Designing a minibinder against a Bradyrhizobium DUF6950 protein

A phenylalanine sits on a strand of our target, a DUF6950 domain-containing protein from Bradyrhizobium, with nonpolar neighbours around it and charged residues farther out. An 87-residue minibinder meets this site with a helix, a loop and a strand. Every structure and binding outcome here is computed, not measured.

Target sequence: MAGAGVSLADYLDRAAAGRFRYGVLDCCTLMADWLCAQGLCDVMADRRGTYATMAAYKTAIRSEGGMLASCRARFAAAGLVETCDPQPGDVALVLAPIGRRRDGRLVSAPTGAICLAGGLRAIVTSDQGVMAFALPVVAAWSLPHG

Starting binder: QSPFAEDVDITQEPGESPAEAVLRFPREVSAPALLEEFLAFSGLSFLQTAIVEEGPDGTVTVTLRRRADASPDDLASFLARIRKARR

Each design changes the binder and is compared with the reference, the best design so far, which is initially the starting binder.

1. Problem: Is Q48L, on the binder's third strand, predicted to bind better or worse? Solution: Worse. Gln48 rests against the target's Ala16 and shares a backbone hydrogen bond with its Val130. With leucine, no reliable pose emerges. Leucine has the same backbone, so the polar side chain probably matters.

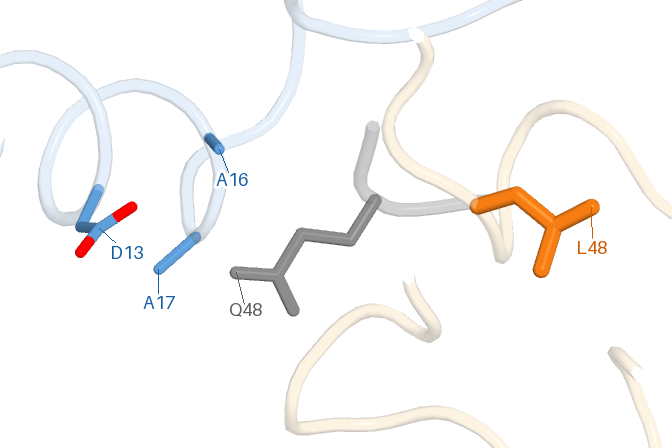
Q48L beside the target's Asp13, Ala16 and Ala17, with the old side chain gray, the new one orange and target residues blue. In every panel, a dashed line is a polar contact in that particular model; the description keeps to bonds found in a majority of the models.

2. Problem: Would L64I, on the fourth strand, leave binding unaffected? Solution: No, predicted binding rises, and this becomes the reference. Neither side chain keeps steady contact with the target, so contacts don't explain the gain. Isoleucine's liking for strands may help.

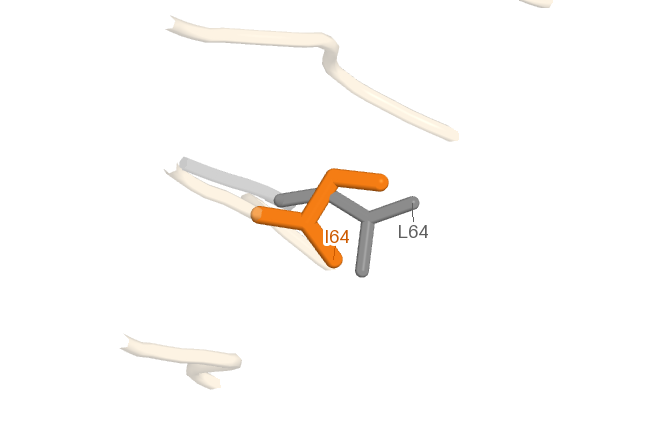
L64I, with no target residue close enough to draw.

3. Problem: Is E36R/L44R, in the first helix and the following loop, a tighter or looser binder? Solution: Far looser, by prediction. In the reference, Glu36 forms a salt bridge with the target's Arg100 and touches its Pro97 and Leu106, while Leu44 meets its Gln128. The variant cannot be placed confidently, and this pair alone cannot show which change is responsible.

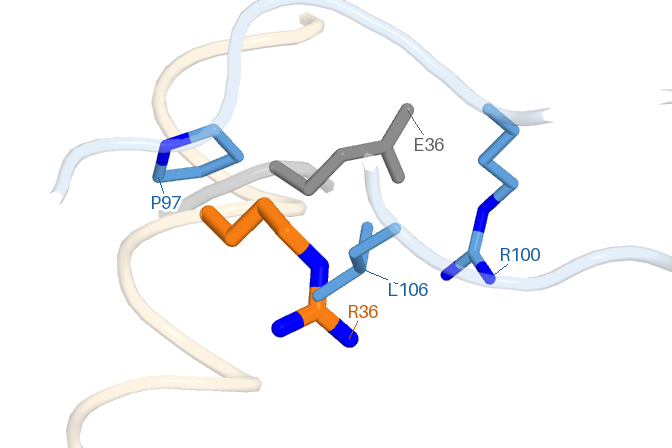
E36R with the target's Pro97, Arg100 and Leu106.

4. Problem: Does E36R alone favour binding? Solution: The model strongly disfavours it and finds no dependable pose. Turning a salt-bridge partner of the target's Arg100 into a like charge plausibly costs too much in this arrangement of the helix.

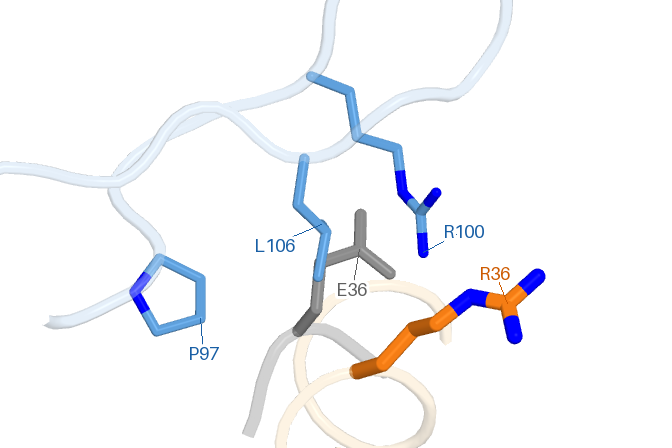
E36R near the target's Pro97, Arg100 and Leu106.

5. Problem: How does A50S/R67Q, in the third strand and a later loop, affect the favourability of binding? Solution: Computed favourability falls sharply, and the pose becomes uncertain. Ala50 pairs its backbone with the target's Val130 and Ala132 and touches Met131. Arg67 hydrogen-bonds to the target's backbone from Ala16 to Gly18. Removing its like charge near the target's Arg19 is evidently not enough.

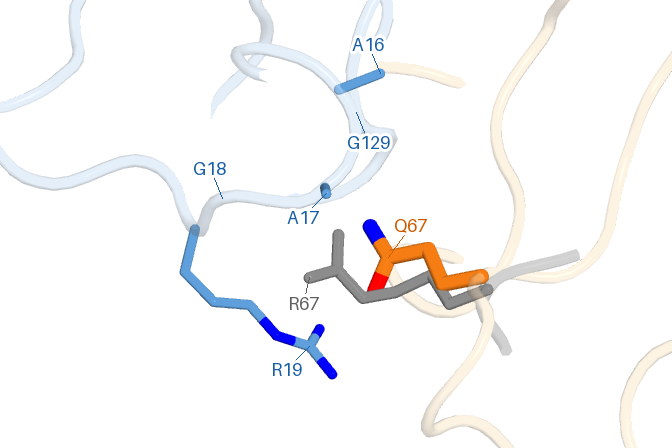
R67Q with the target's Ala16, Ala17, Gly18, Arg19 and Gly129.

6. Problem: Does F38V/I51T, in the helix and third strand, bind better or worse? Solution: Much worse in the prediction, with no trustworthy placement. Phe38 lies against the target's Met131, and Ile51 against its Ala132. Both changes remove nonpolar surface, and either could be costly.

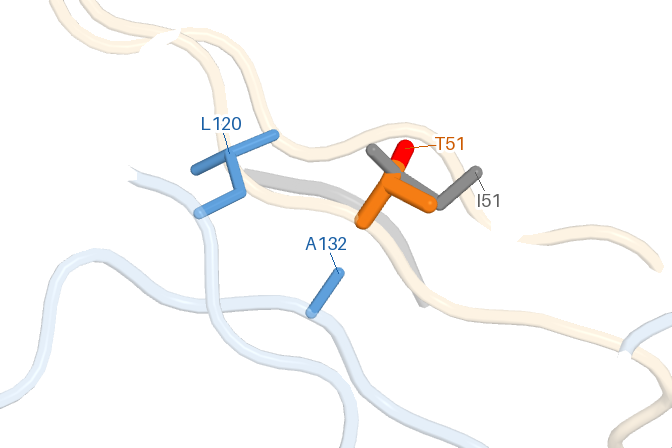
I51T beside the target's Leu120 and Ala132.

7. Problem: Is binding indifferent to the loop changes L44F/L47Q? Solution: No, it is expected to drop steeply. Both leucines touch the target's Gln128, and the variant has no well-defined pose. Added bulk at 44 and added polarity at 47 cannot be separated here.

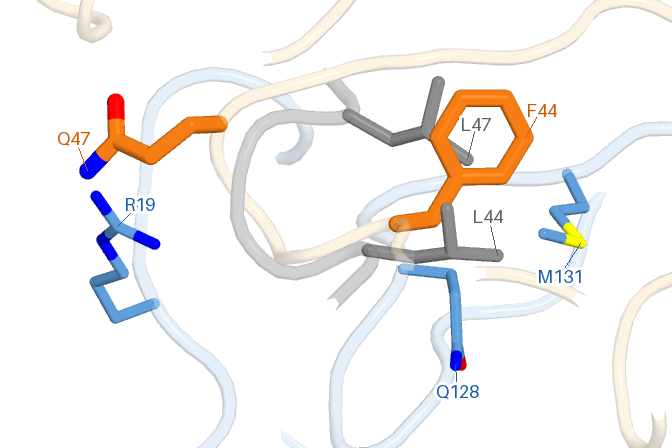
L44F/L47Q with the target's Arg19, Gln128 and Met131.

8. Problem: Does the helix pair L35S/E36R tighten or loosen binding? Solution: It tightens predicted binding and becomes the reference. Leu35 sat among the target's Pro97, Ile123, Phe133 and Leu135. Ser35 keeps Phe133 and hydrogen-bonds to the backbone of the target's Ala134. Arg36 loses the salt bridge and only grazes the target's Pro97 and Leu106. Meanwhile, the binder's Phe38 moves from Met131 to Phe133, and its Leu39 reaches Pro97. Since E36R alone fares badly, serine appears to let the helix settle differently, though it is never tested alone.

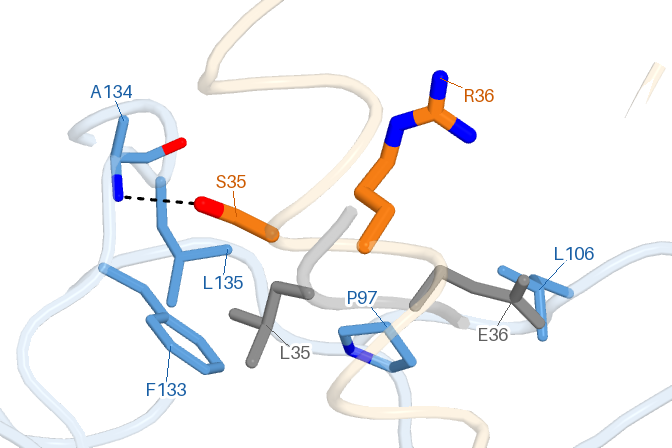
L35S/E36R with the target's Pro97, Leu106, Phe133, Ala134 and Leu135.

9. Problem: Does S35I/L47K, in the helix and loop, favour binding? Solution: It is heavily disfavoured in the model, which settles on no pose. Isoleucine lacks the hydroxyl with which Ser35 can bond to the target's Ala134, and lysine puts a charge where Leu47 now touches the target's Met131. Either may hurt.

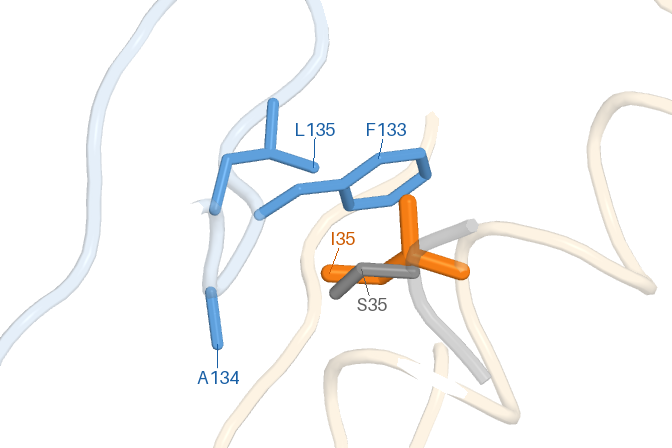
S35I beside the target's Phe133, Ala134 and Leu135.

10. Problem: What does L44R alone do to the favourability of binding? Solution: Predicted favourability goes up, giving a new reference. Leu44 merely touched the target's Gln128, whereas Arg44 forms a salt bridge with its Asp127 and a hydrogen bond with its Thr125. These seem to outweigh the hydrogen bonds lost from the binder's Gly43 to Asp127 and from its Arg67 to Gly18. In design 3, E36R may have masked this benefit.

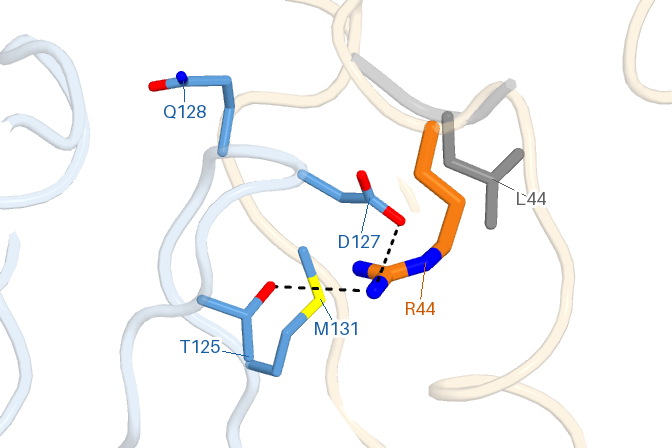
L44R with the target's Thr125, Asp127, Gln128 and Met131.

11. Problem: Does P32E/V62I, in the helix and fourth strand, bind better or worse? Solution: Better, as modelled, and both changes join the reference. Pro32 touched the target's Ala134, while Glu32 lies against its Pro136. Ile62 brushes the target's Phe133, where valine had no steady contact, and the binder's Ala50 leaves Met131. These small shifts don't clearly explain the gain or assign the credit.

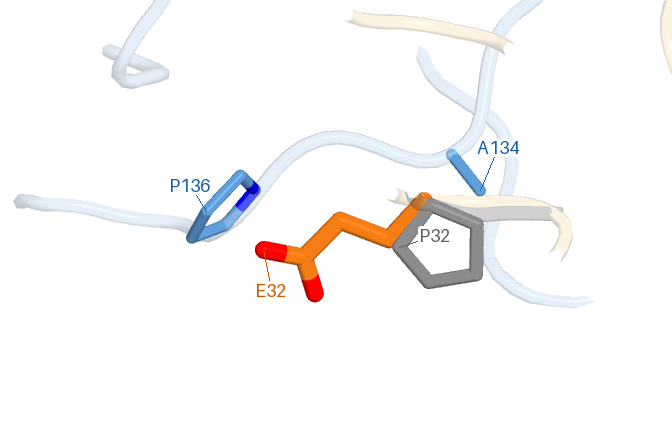
P32E near the target's Ala134 and Pro136.

12. Problem: Would L39V/Q48V, in the helix and third strand, leave binding as it is? Solution: No, predicted binding falls a long way. Leu39 spans the target's Pro97, Ile123, Met131, Phe133 and Leu135, but the shorter valine reaches only Pro97 and Phe133. Val48 loses the Ala16 contact and the backbone bond to Val130, and the binder's Ala50 also lets go of Val130. Both the nonpolar packing and the strand pairing appear to loosen.

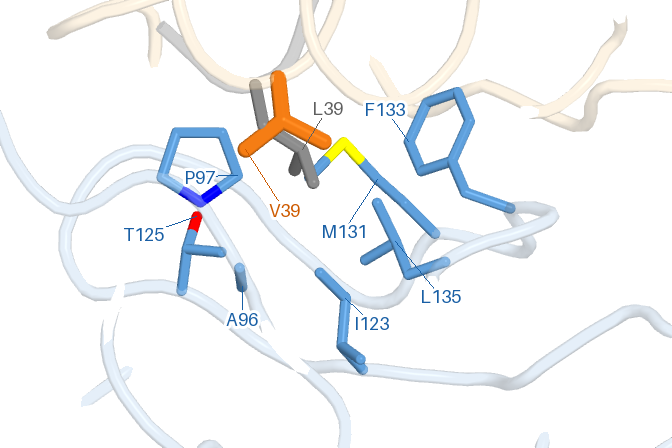
L39V among the target's Ala96, Pro97, Ile123, Thr125, Met131, Phe133 and Leu135.

13. Problem: Is E37V/Q48K, in the same helix and strand, tighter or looser? Solution: Much looser in the model, with no credible pose. Glu37 now supplies the salt bridge to the target's Arg100, which valine cannot make. Lysine also displaces Gln48 beside the target's Ala16, so the cause remains open.

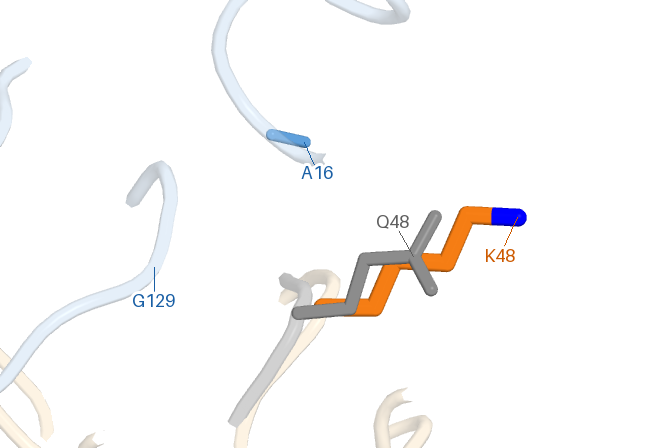
Q48K with the target's Ala16 and Gly129.

14. Problem: Does S35M, in the helix, favour or disfavour binding? Solution: The prediction strongly disfavours it, leaving the pose unresolved. Ser35 fits against the target's Phe133 and Leu135 while bonding to Ala134. Methionine cannot donate that side-chain bond and may crowd the helix's new position.

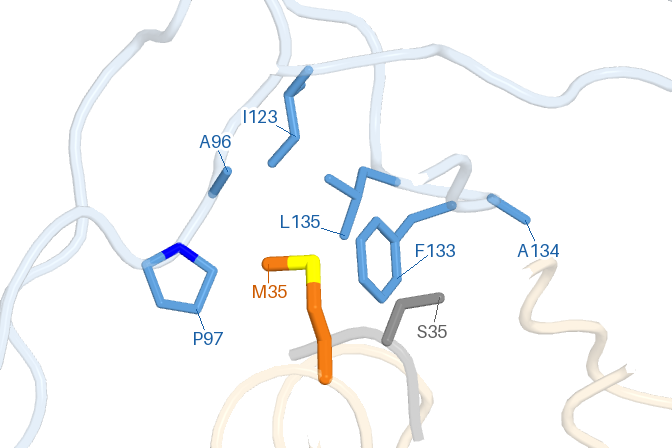
S35M among the target's Ala96, Pro97, Ile123, Phe133, Ala134 and Leu135.

15. Problem: How does S35V affect the favourability of binding? Solution: It drops sharply in the calculation, again without a firm pose. Even a modest nonpolar side chain fails to replace serine, which suggests that the hydroxyl, or serine's very small size, matters beside the target's Ala134.

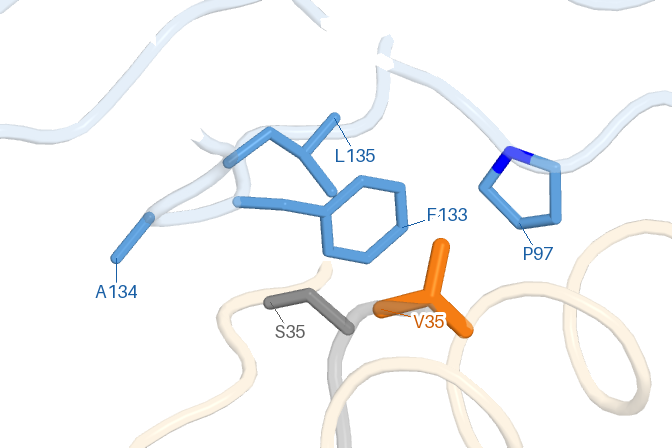
S35V with the target's Pro97, Phe133, Ala134 and Leu135.

16. Problem: Does S35R/I51T bind better or worse? Solution: Far worse by prediction, with no convincing placement. Arginine can donate hydrogen bonds but is probably too long for serine's spot beside the target's Phe133. Threonine also makes Ile51's contact with the target's Ala132 more polar, so neither change is isolated.

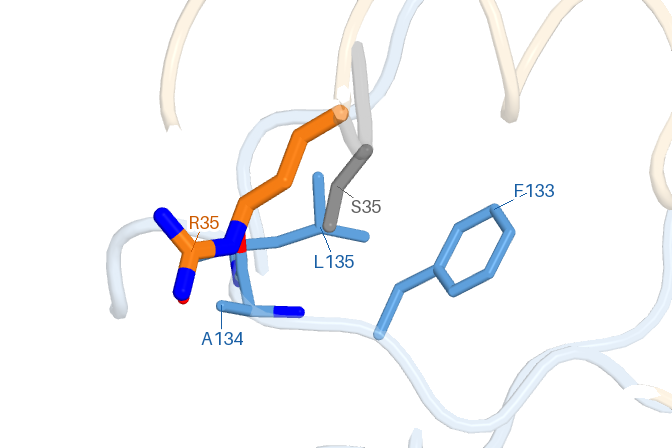
S35R beside the target's Phe133, Ala134 and Leu135.

17. Problem: Would L39F/L47H, in the helix and loop, leave binding untouched? Solution: No, expected binding drops greatly and the pose is lost. Phenylalanine may overfill Leu39's nonpolar site on the target, while histidine is a more polar neighbour than Leu47 for the target's Met131.

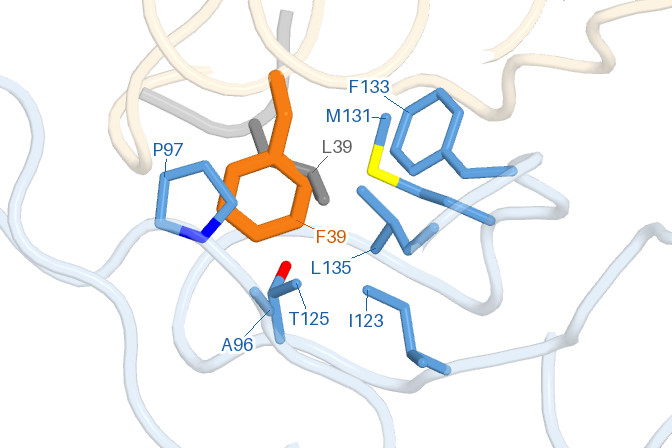
L39F among the target's Ala96, Pro97, Ile123, Thr125, Met131, Phe133 and Leu135.

18. Problem: Is F38L/I51F, in the helix and third strand, tighter or looser? Solution: Looser, the model predicts. Position 38 still touches the target's Phe133 and position 51 its Ala132, so the contacts don't explain the decline. Side-chain shape may matter.

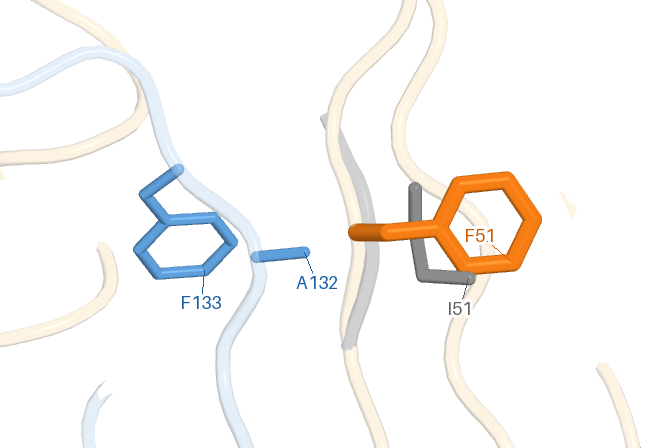
I51F with the target's Ala132 and Phe133.

The best design overall is design 11, which carries P32E/L35S/E36R/L44R/V62I/L64I. It has a confidently modelled interface and is predicted to bind far better than the start.

Final binder: QSPFAEDVDITQEPGESPAEAVLRFPREVSAEALSREFLAFSGRSFLQTAIVEEGPDGTVTITIRRRADASPDDLASFLARIRKARR

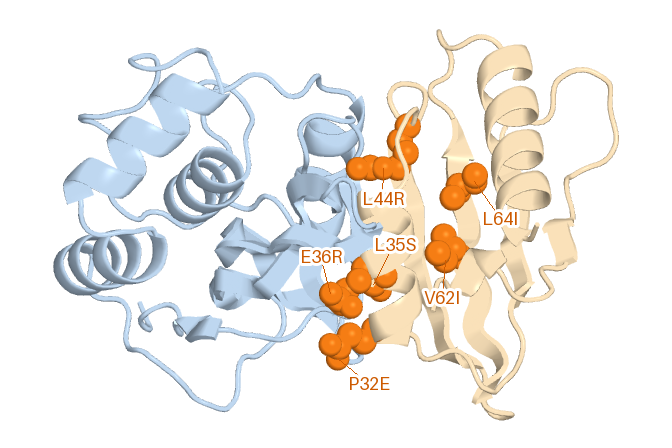
The final complex, with the target pale blue, the binder pale orange and side chains that differ from the start as orange spheres.

What does this target want? The predictions favour a binder strand that pairs with the target's Val130 and Ala132 through positions 48, 50 and 52, with glutamine at 48 and isoleucine at 51. On the helix, they favour Phe38 against the target's Phe133, a leucine at 39 filling the nonpolar patch around it, and a small serine at 35 bonding to the backbone of Ala134. In the loop, Leu47 covers the target's Met131.

Around this core, the final model pairs opposite charges: the binder's Arg44 with Asp127, its Glu37 with Arg100, and its Asp69 with Arg19. Of these, only Arg44 is tested alone.

The predictions argue against larger side chains at 35 in the final arrangement, against Arg36 without Ser35, and against leucine at 48. Resizing Leu39, making Leu47 polar and replacing Phe38 or Ile51 also look unfavourable, though that evidence comes only from paired changes.